Editing a nanobody against a DUF86 domain-containing protein

The target is a DUF86 domain-containing protein from unclassified Elusimicrobiota.

Target sequence: MLDRERILAKSGELERYLKELDEVFPANIEEYKKIEKKRSCERILQLIIECLIDIAKLFVKNLRLGIPSGENDLLKKLSEAKVLSASSAAALQSMRGFRNILIHDYADVDDALVFKYVMENSGDFDKIRREFLEFLKNGK

Starting nanobody, numbered sequentially rather than by an antibody scheme: QVQLVESGGGLVQAEGSLRLSCLVSGDTISGKRIGWYRQAPGKQREFVARIWLAGFTRYADSVRGRFTISKDNSKKTLYLQMGSLQPEDTAVYYCRLDLLDSYWGQGTQVTVSS

All structures here are computed, so every effect on binding is a prediction rather than a measurement.

Mutant 1. The edit L53S replaces a CDR2 leucine that rests against target Leu21 and Asp22 and hydrogen-bonds to the latter through its backbone. The change is predicted to weaken binding greatly, and the parent sequence is kept. No reliable complex emerges, probably because serine is too small and polar to cover this patch of helix.

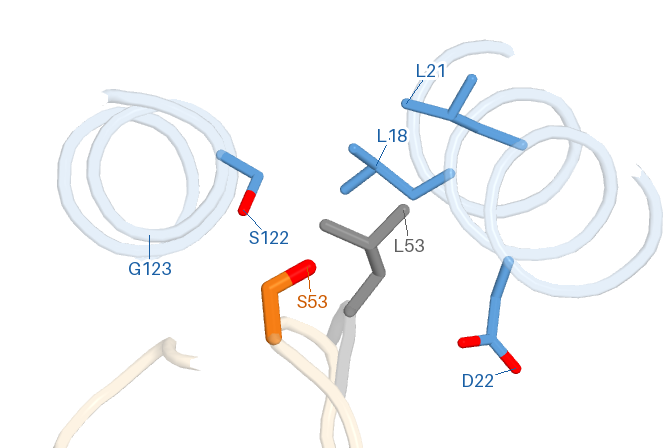
L53S is shown near target Leu18, Leu21, Asp22 and Ser122, with the old side chain gray, the new one orange and target residues blue. Each close-up shows one of several predicted models, with close polar atoms joined by dashes; the text follows the consensus of the predictions, so the two can differ.

Mutant 2. R58K exchanges one positive side chain for another at a CDR2 position that only grazes target Glu23. It is computed to be highly unfavorable. The mutant cannot be placed on the target with confidence, a result that the faint original contact does not explain.

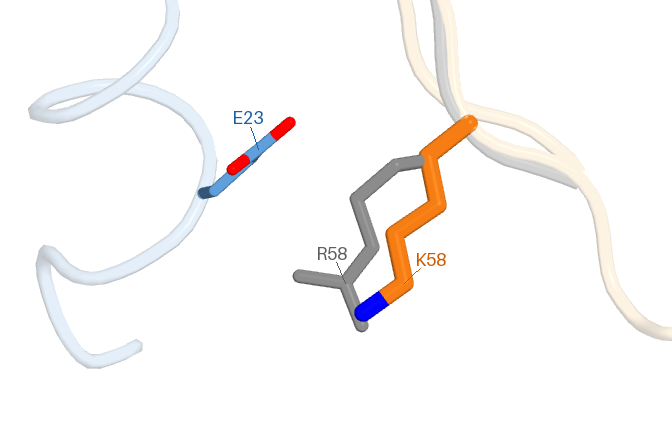
R58K, overlaid on the parent's pose, appears beside target Glu23.

Mutant 3. W52R removes a CDR2 tryptophan that lies against target Asp22, Phe25, Val118 and Ser122 and hydrogen-bonds to that serine. Binding is predicted to weaken sharply. The model finds no dependable arrangement, suggesting that a flexible, charged chain cannot replace a broad ring on this partly nonpolar surface.

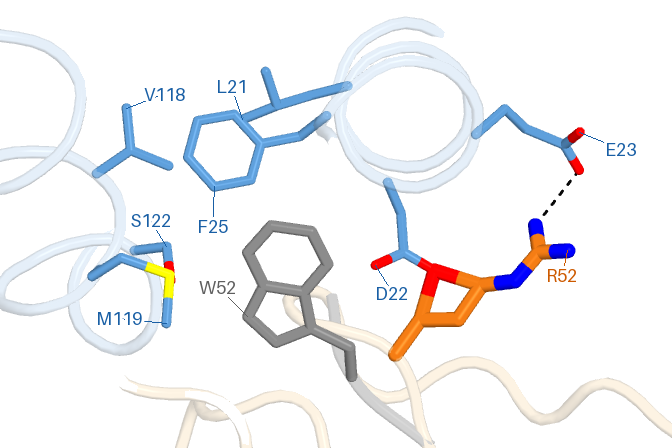
W52R is drawn among target Asp22, Phe25, Val118, Met119 and Ser122.

Mutant 4. L53M puts an unbranched side chain in place of the leucine touching target Leu21 and Asp22. The edit is computed to be unfavorable. Methionine keeps the backbone hydrogen bond and the contact with target Leu21, but its packing shifts from Asp22 to Leu18. Shape evidently matters here as well as nonpolar character.

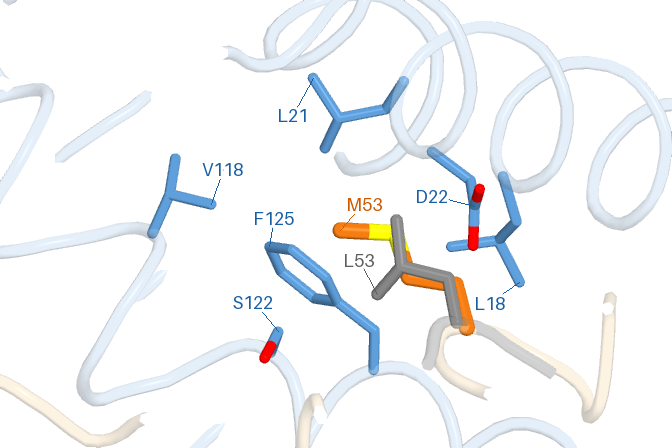
L53M is shown with target Leu18, Leu21 and Asp22.

Mutant 5. In CDR3, L99E changes a leucine that just brushes target Met119. This is predicted to weaken binding severely. No trustworthy complex is obtained, so the cause is uncertain, although stripping water from a carboxylate beside methionine could be costly.

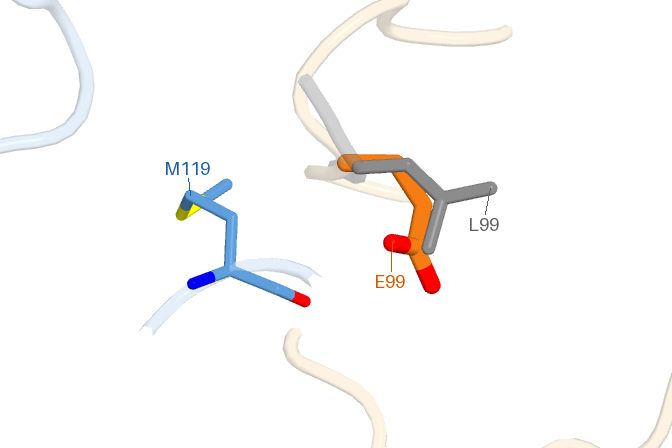
L99E appears next to target Met119.

Mutant 6. R33H alters the CDR1 arginine that hydrogen-bonds to the backbone of target Pro26 and leans on Met119. The effect is computed to be strongly unfavorable. The nanobody's placement becomes uncertain, plausibly because histidine is too short to serve both the target loop and the neighboring helix.

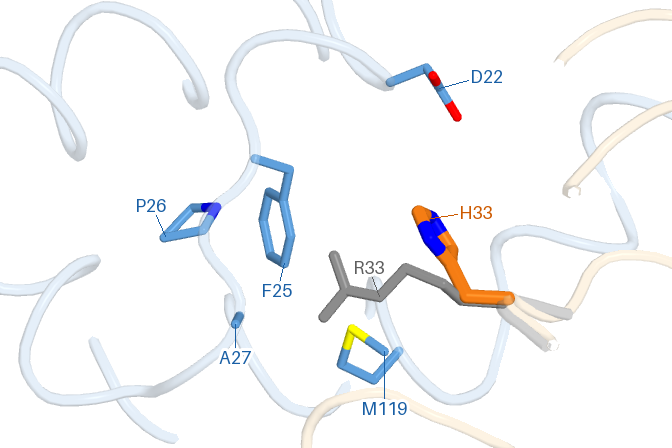
R33H is overlaid on the parent's pose near target Phe25, Pro26, Ala27 and Met119.

Mutant 7. R50F replaces a CDR2 arginine that holds target Asp22 through a salt bridge and a hydrogen bond to its backbone. Binding is predicted to weaken greatly. No well-defined complex remains, consistent with a phenyl ring being unable to supply either interaction.

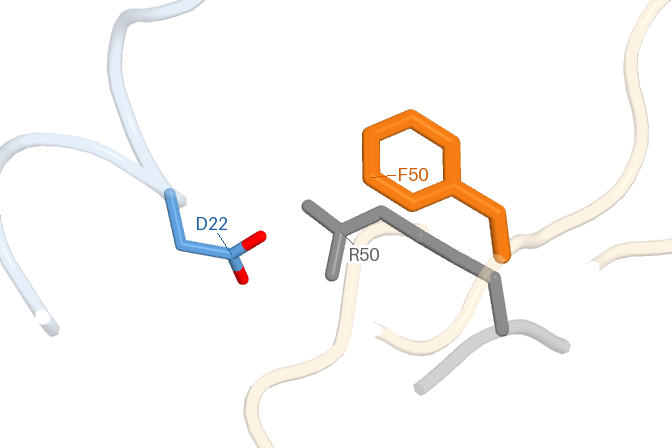
R50F is drawn with target Asp22.

Mutant 8. A54K lengthens a CDR2 alanine that scarcely reaches target Leu18, Asp126 and Arg129. It is computed to be very unfavorable. The model gives no credible binding geometry. Repulsion from target Arg129 is one possible cause, despite the acidic residue nearby.

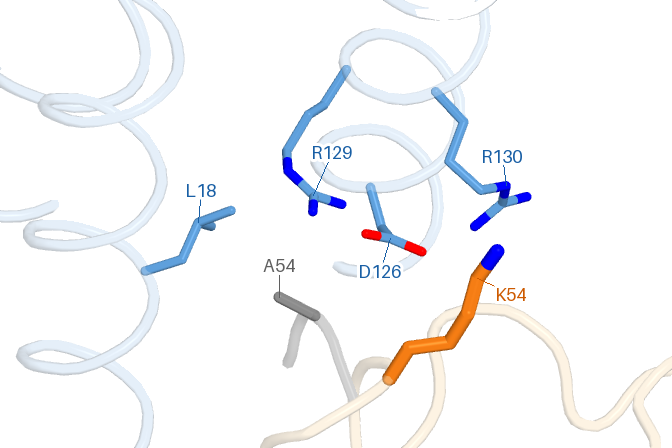
A54K is overlaid on the parent's pose beside target Leu18, Asp126, Arg129 and Arg130.

Mutant 9. A54M lengthens the same alanine, with its marginal contacts to target Leu18, Asp126 and Arg129. The edit is predicted to strengthen binding, and this mutant becomes the parent sequence. Methionine settles against target Glu15 and Leu18, while nanobody Trp52 gains contact with target Met119 and nanobody Leu53 with target Leu18. A long, uncharged side chain seems to fill space that alanine leaves empty.

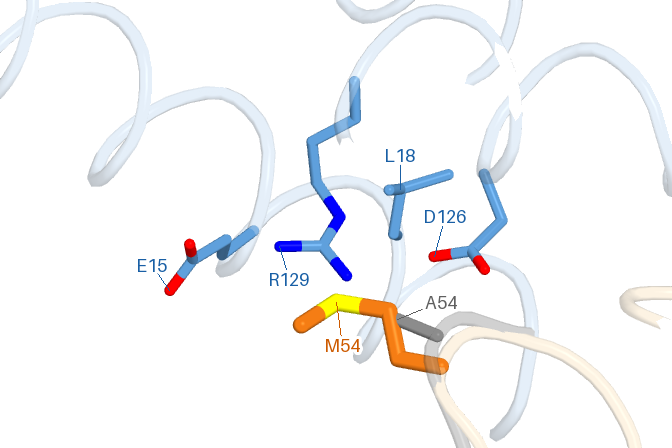
A54M is shown among target Glu15, Leu18, Asp126 and Arg129.

Mutant 10. M54S substitutes serine for the methionine lying against target Glu15 and Leu18. The change is computed to be highly unfavorable, so methionine stays. Serine hydrogen-bonds to target Asp126 but gives up that packing. Nanobody Leu53 also loses its backbone bond to target Asp22, and nanobody Asp98 leaves target Met119. New polar bonding apparently cannot repay these losses.

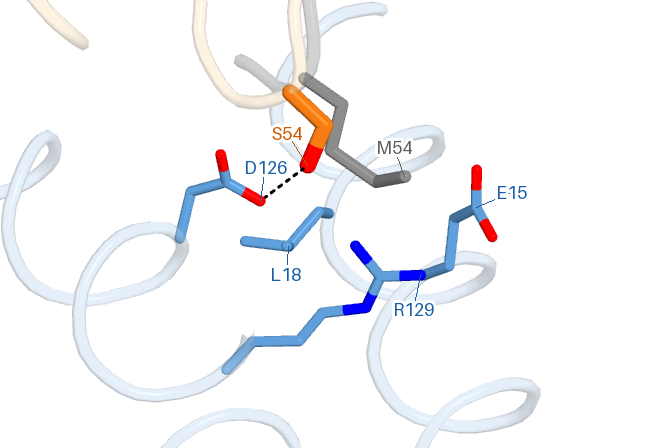
M54S appears with target Glu15, Leu18, Asp126 and Arg129.

Mutant 11. L53Y introduces a ring where leucine now touches target Leu18, Leu21 and Asp22. It is predicted to weaken binding. Tyrosine hydrogen-bonds to the backbone of target Leu18 and Asp22 and reaches Ser122, but no longer touches Leu21. Nanobody Gly31 loses a backbone hydrogen bond to target Ser122, and nanobody Trp52 its packing there, suggesting that the larger ring displaces its neighbors.

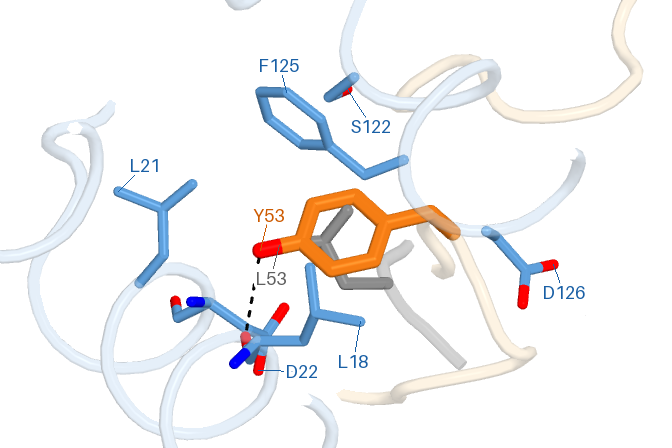
L53Y is drawn beside target Leu18, Leu21, Asp22 and Ser122.

Mutant 12. R50Y places tyrosine at the arginine that pairs with target Asp22. The result is computed to be strongly unfavorable. Tyrosine hydrogen-bonds to both the side chain and backbone of that aspartate, yet the salt bridge is gone, as is the backbone bond from nanobody Leu53. Together with R50F, this points to a need for positive charge.

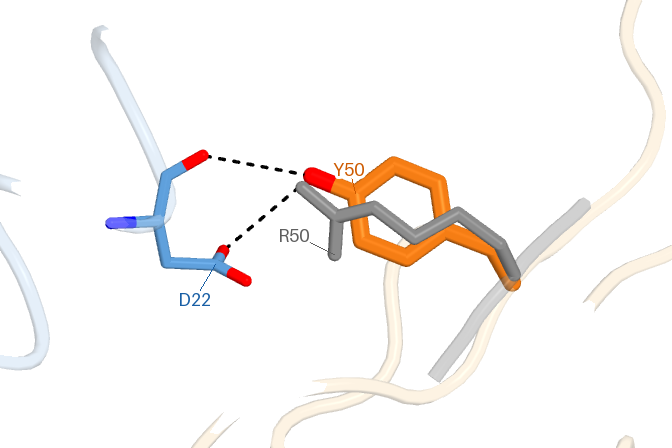
R50Y is shown next to target Asp22.

Mutant 13. R58Y replaces the arginine that now skims target Asp22 and Glu23. Binding is predicted to weaken. The ring makes fuller contact with both acids, but nanobody Gly31 loses its bond to target Ser122, and nanobody Arg33 trades target Ala27 and Met119 for the Phe25 backbone. The local gain may come at the expense of CDR1.

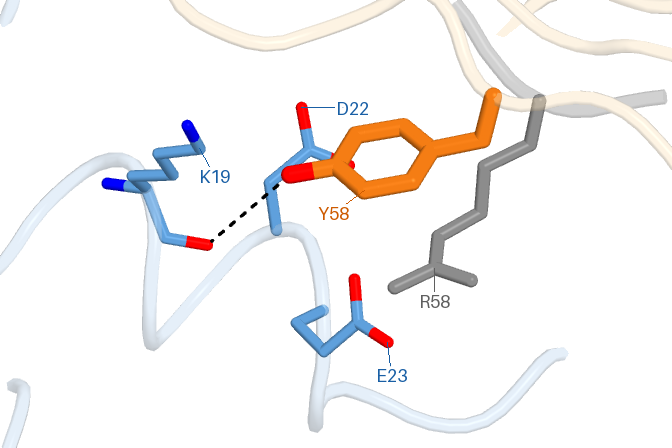
R58Y appears near target Lys19, Asp22 and Glu23.

Mutant 14. F56L changes a CDR2 phenylalanine resting on target Lys19 and Asp22. The edit is computed to be favorable and joins A54M in the parent sequence. Leucine keeps both contacts, while nanobody Met54 extends its packing to target Lys19 and Arg129. The smaller side chain probably gives the methionine room to settle.

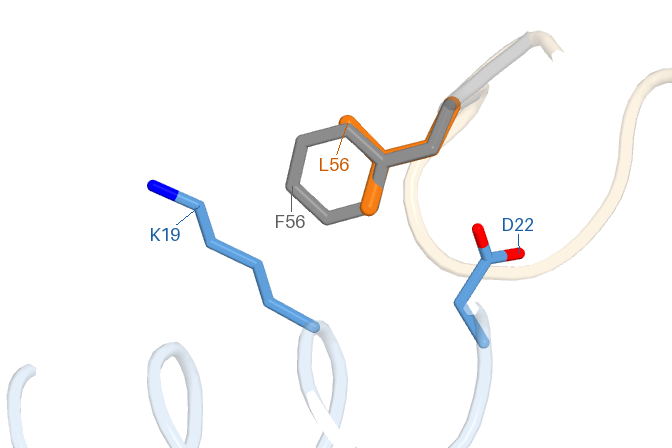
F56L is drawn with target Lys19 and Asp22.

Mutant 15. D101P replaces a CDR3 aspartate that forms a salt bridge with target Lys116. It is predicted to strengthen binding and is carried into the parent sequence. Proline makes no consistent target contact, but nanobody Leu100 gains target Phe115 and nanobody Leu53 gains target Ser122. Meanwhile, nanobody Arg33 and Asp98 lose contacts with target Ala27 and Met119, respectively. Proline may hold the loop in a useful shape, outweighing the salt bridge.

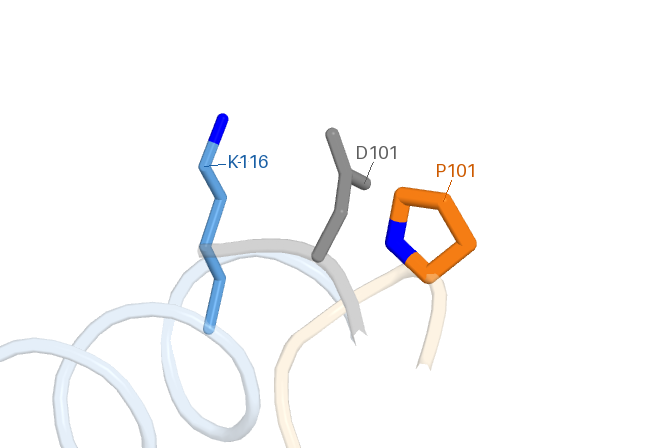
D101P is shown beside target Lys116.

Mutant 16. L100Y enlarges the CDR3 leucine that sits among target Ile29, Ala112, Phe115 and Lys116. Binding is predicted to be essentially unchanged, and the parent sequence keeps leucine. Tyrosine retains only target Phe115 and Lys116, and nanobody Leu53 loses target Ser122. The broader ring may compensate for the lost contacts.

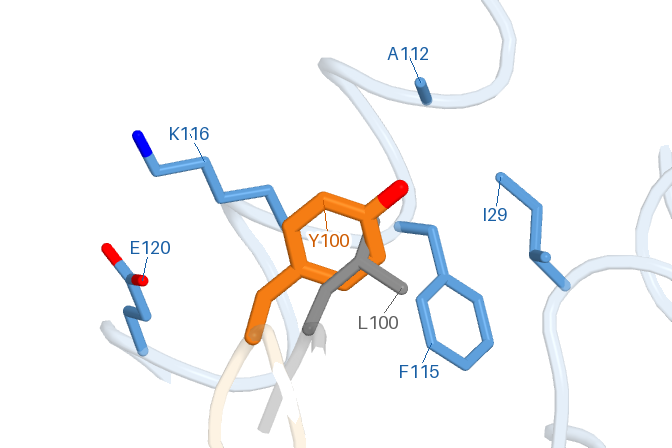
L100Y appears among target Ile29, Ala112, Phe115 and Lys116.

Mutant 17. L53S recurs in the current parent sequence, where leucine touches target Leu18, Leu21, Asp22 and Ser122. It is again computed to be highly unfavorable. Serine only grazes target Leu18 and Asp126. Nanobody Gly31 loses its bond to target Ser122, and nanobody Arg33 and Trp52 lose target Met119, suggesting that leucine helps seat the surrounding loops.

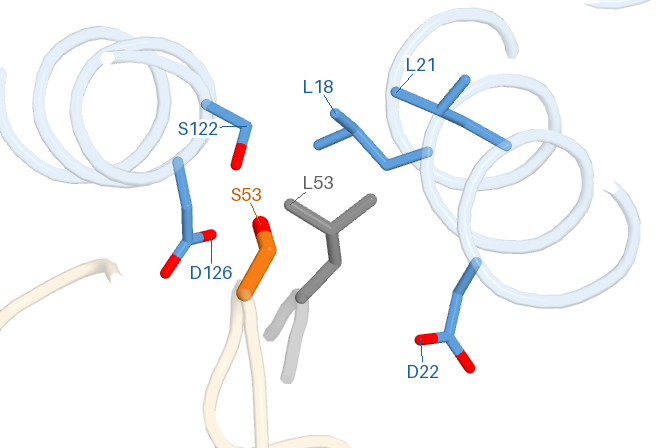
L53S is drawn with target Leu18, Leu21, Asp22, Ser122 and Asp126.

Mutant 18. L53A trims the same leucine, in contact with target Leu18, Leu21, Asp22 and Ser122, to a methyl group. The edit is predicted to weaken binding greatly. Alanine touches only target Asp126, and nanobody Arg33 moves from target Pro26 and Met119 to Asp22. Because alanine is nonpolar, lost bulk probably accounts for much of the serine result too.

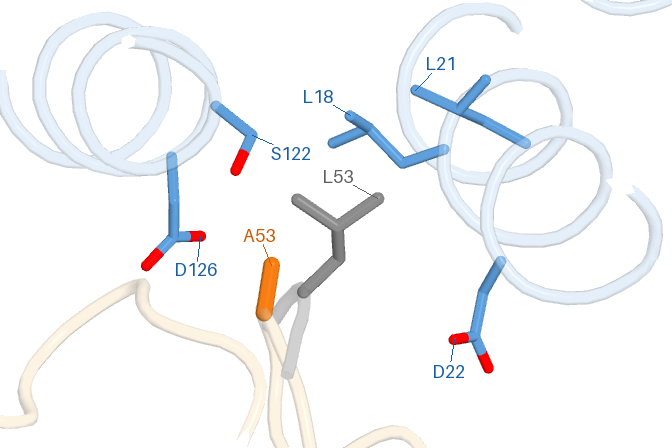
L53A is shown near target Leu18, Leu21, Asp22, Ser122 and Asp126.

The best design overall is mutant 15, which carries A54M, F56L and D101P. It is predicted to bind much more strongly than the starting nanobody, and its interface is modeled with confidence.

Final sequence: QVQLVESGGGLVQAEGSLRLSCLVSGDTISGKRIGWYRQAPGKQREFVARIWLMGLTRYADSVRGRFTISKDNSKKTLYLQMGSLQPEDTAVYYCRLDLLPSYWGQGTQVTVSS

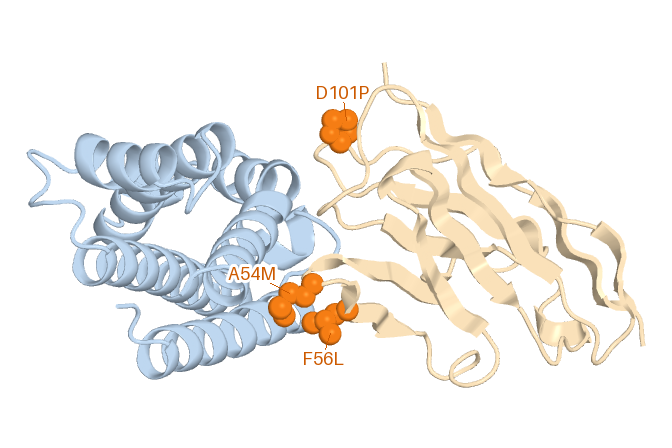
The final complex is shown with the target pale blue, the nanobody pale orange and the side chains that differ from the start as orange spheres.

The predictions favor a binder centered on CDR2 and target Asp22. Nanobody Arg50 supplies the positive charge for that aspartate, and nanobody Trp52 spreads a broad ring over target Leu21, Phe25, Val118, Met119 and Ser122. Binder position 53 prefers the medium, branched, nonpolar shape of leucine to every alternative tried. Position 54 favors a long, uncharged chain such as methionine against target Glu15 and Leu18, and position 56 favors leucine over phenylalanine.

Around this center, the models favor nanobody Arg33 for reaching the backbone of target Phe25 and Pro26, with the backbone of nanobody Gly31 bonded to target Ser122 and Gly123. In CDR3, position 100 accepts leucine or tyrosine against target Phe115 and Lys116, and position 101 favors proline over aspartate. Nanobody Arg58 and Leu99 appear worth keeping despite their modest contacts.

The predictions disfavor arginine at binder position 52, lysine at 54, glutamate at 99, histidine at 33 and aromatic rings at 50. They also disfavor small side chains at 53 and 54, and edits that gain a local hydrogen bond or contact while disturbing the bonds to target Asp22 and Ser122.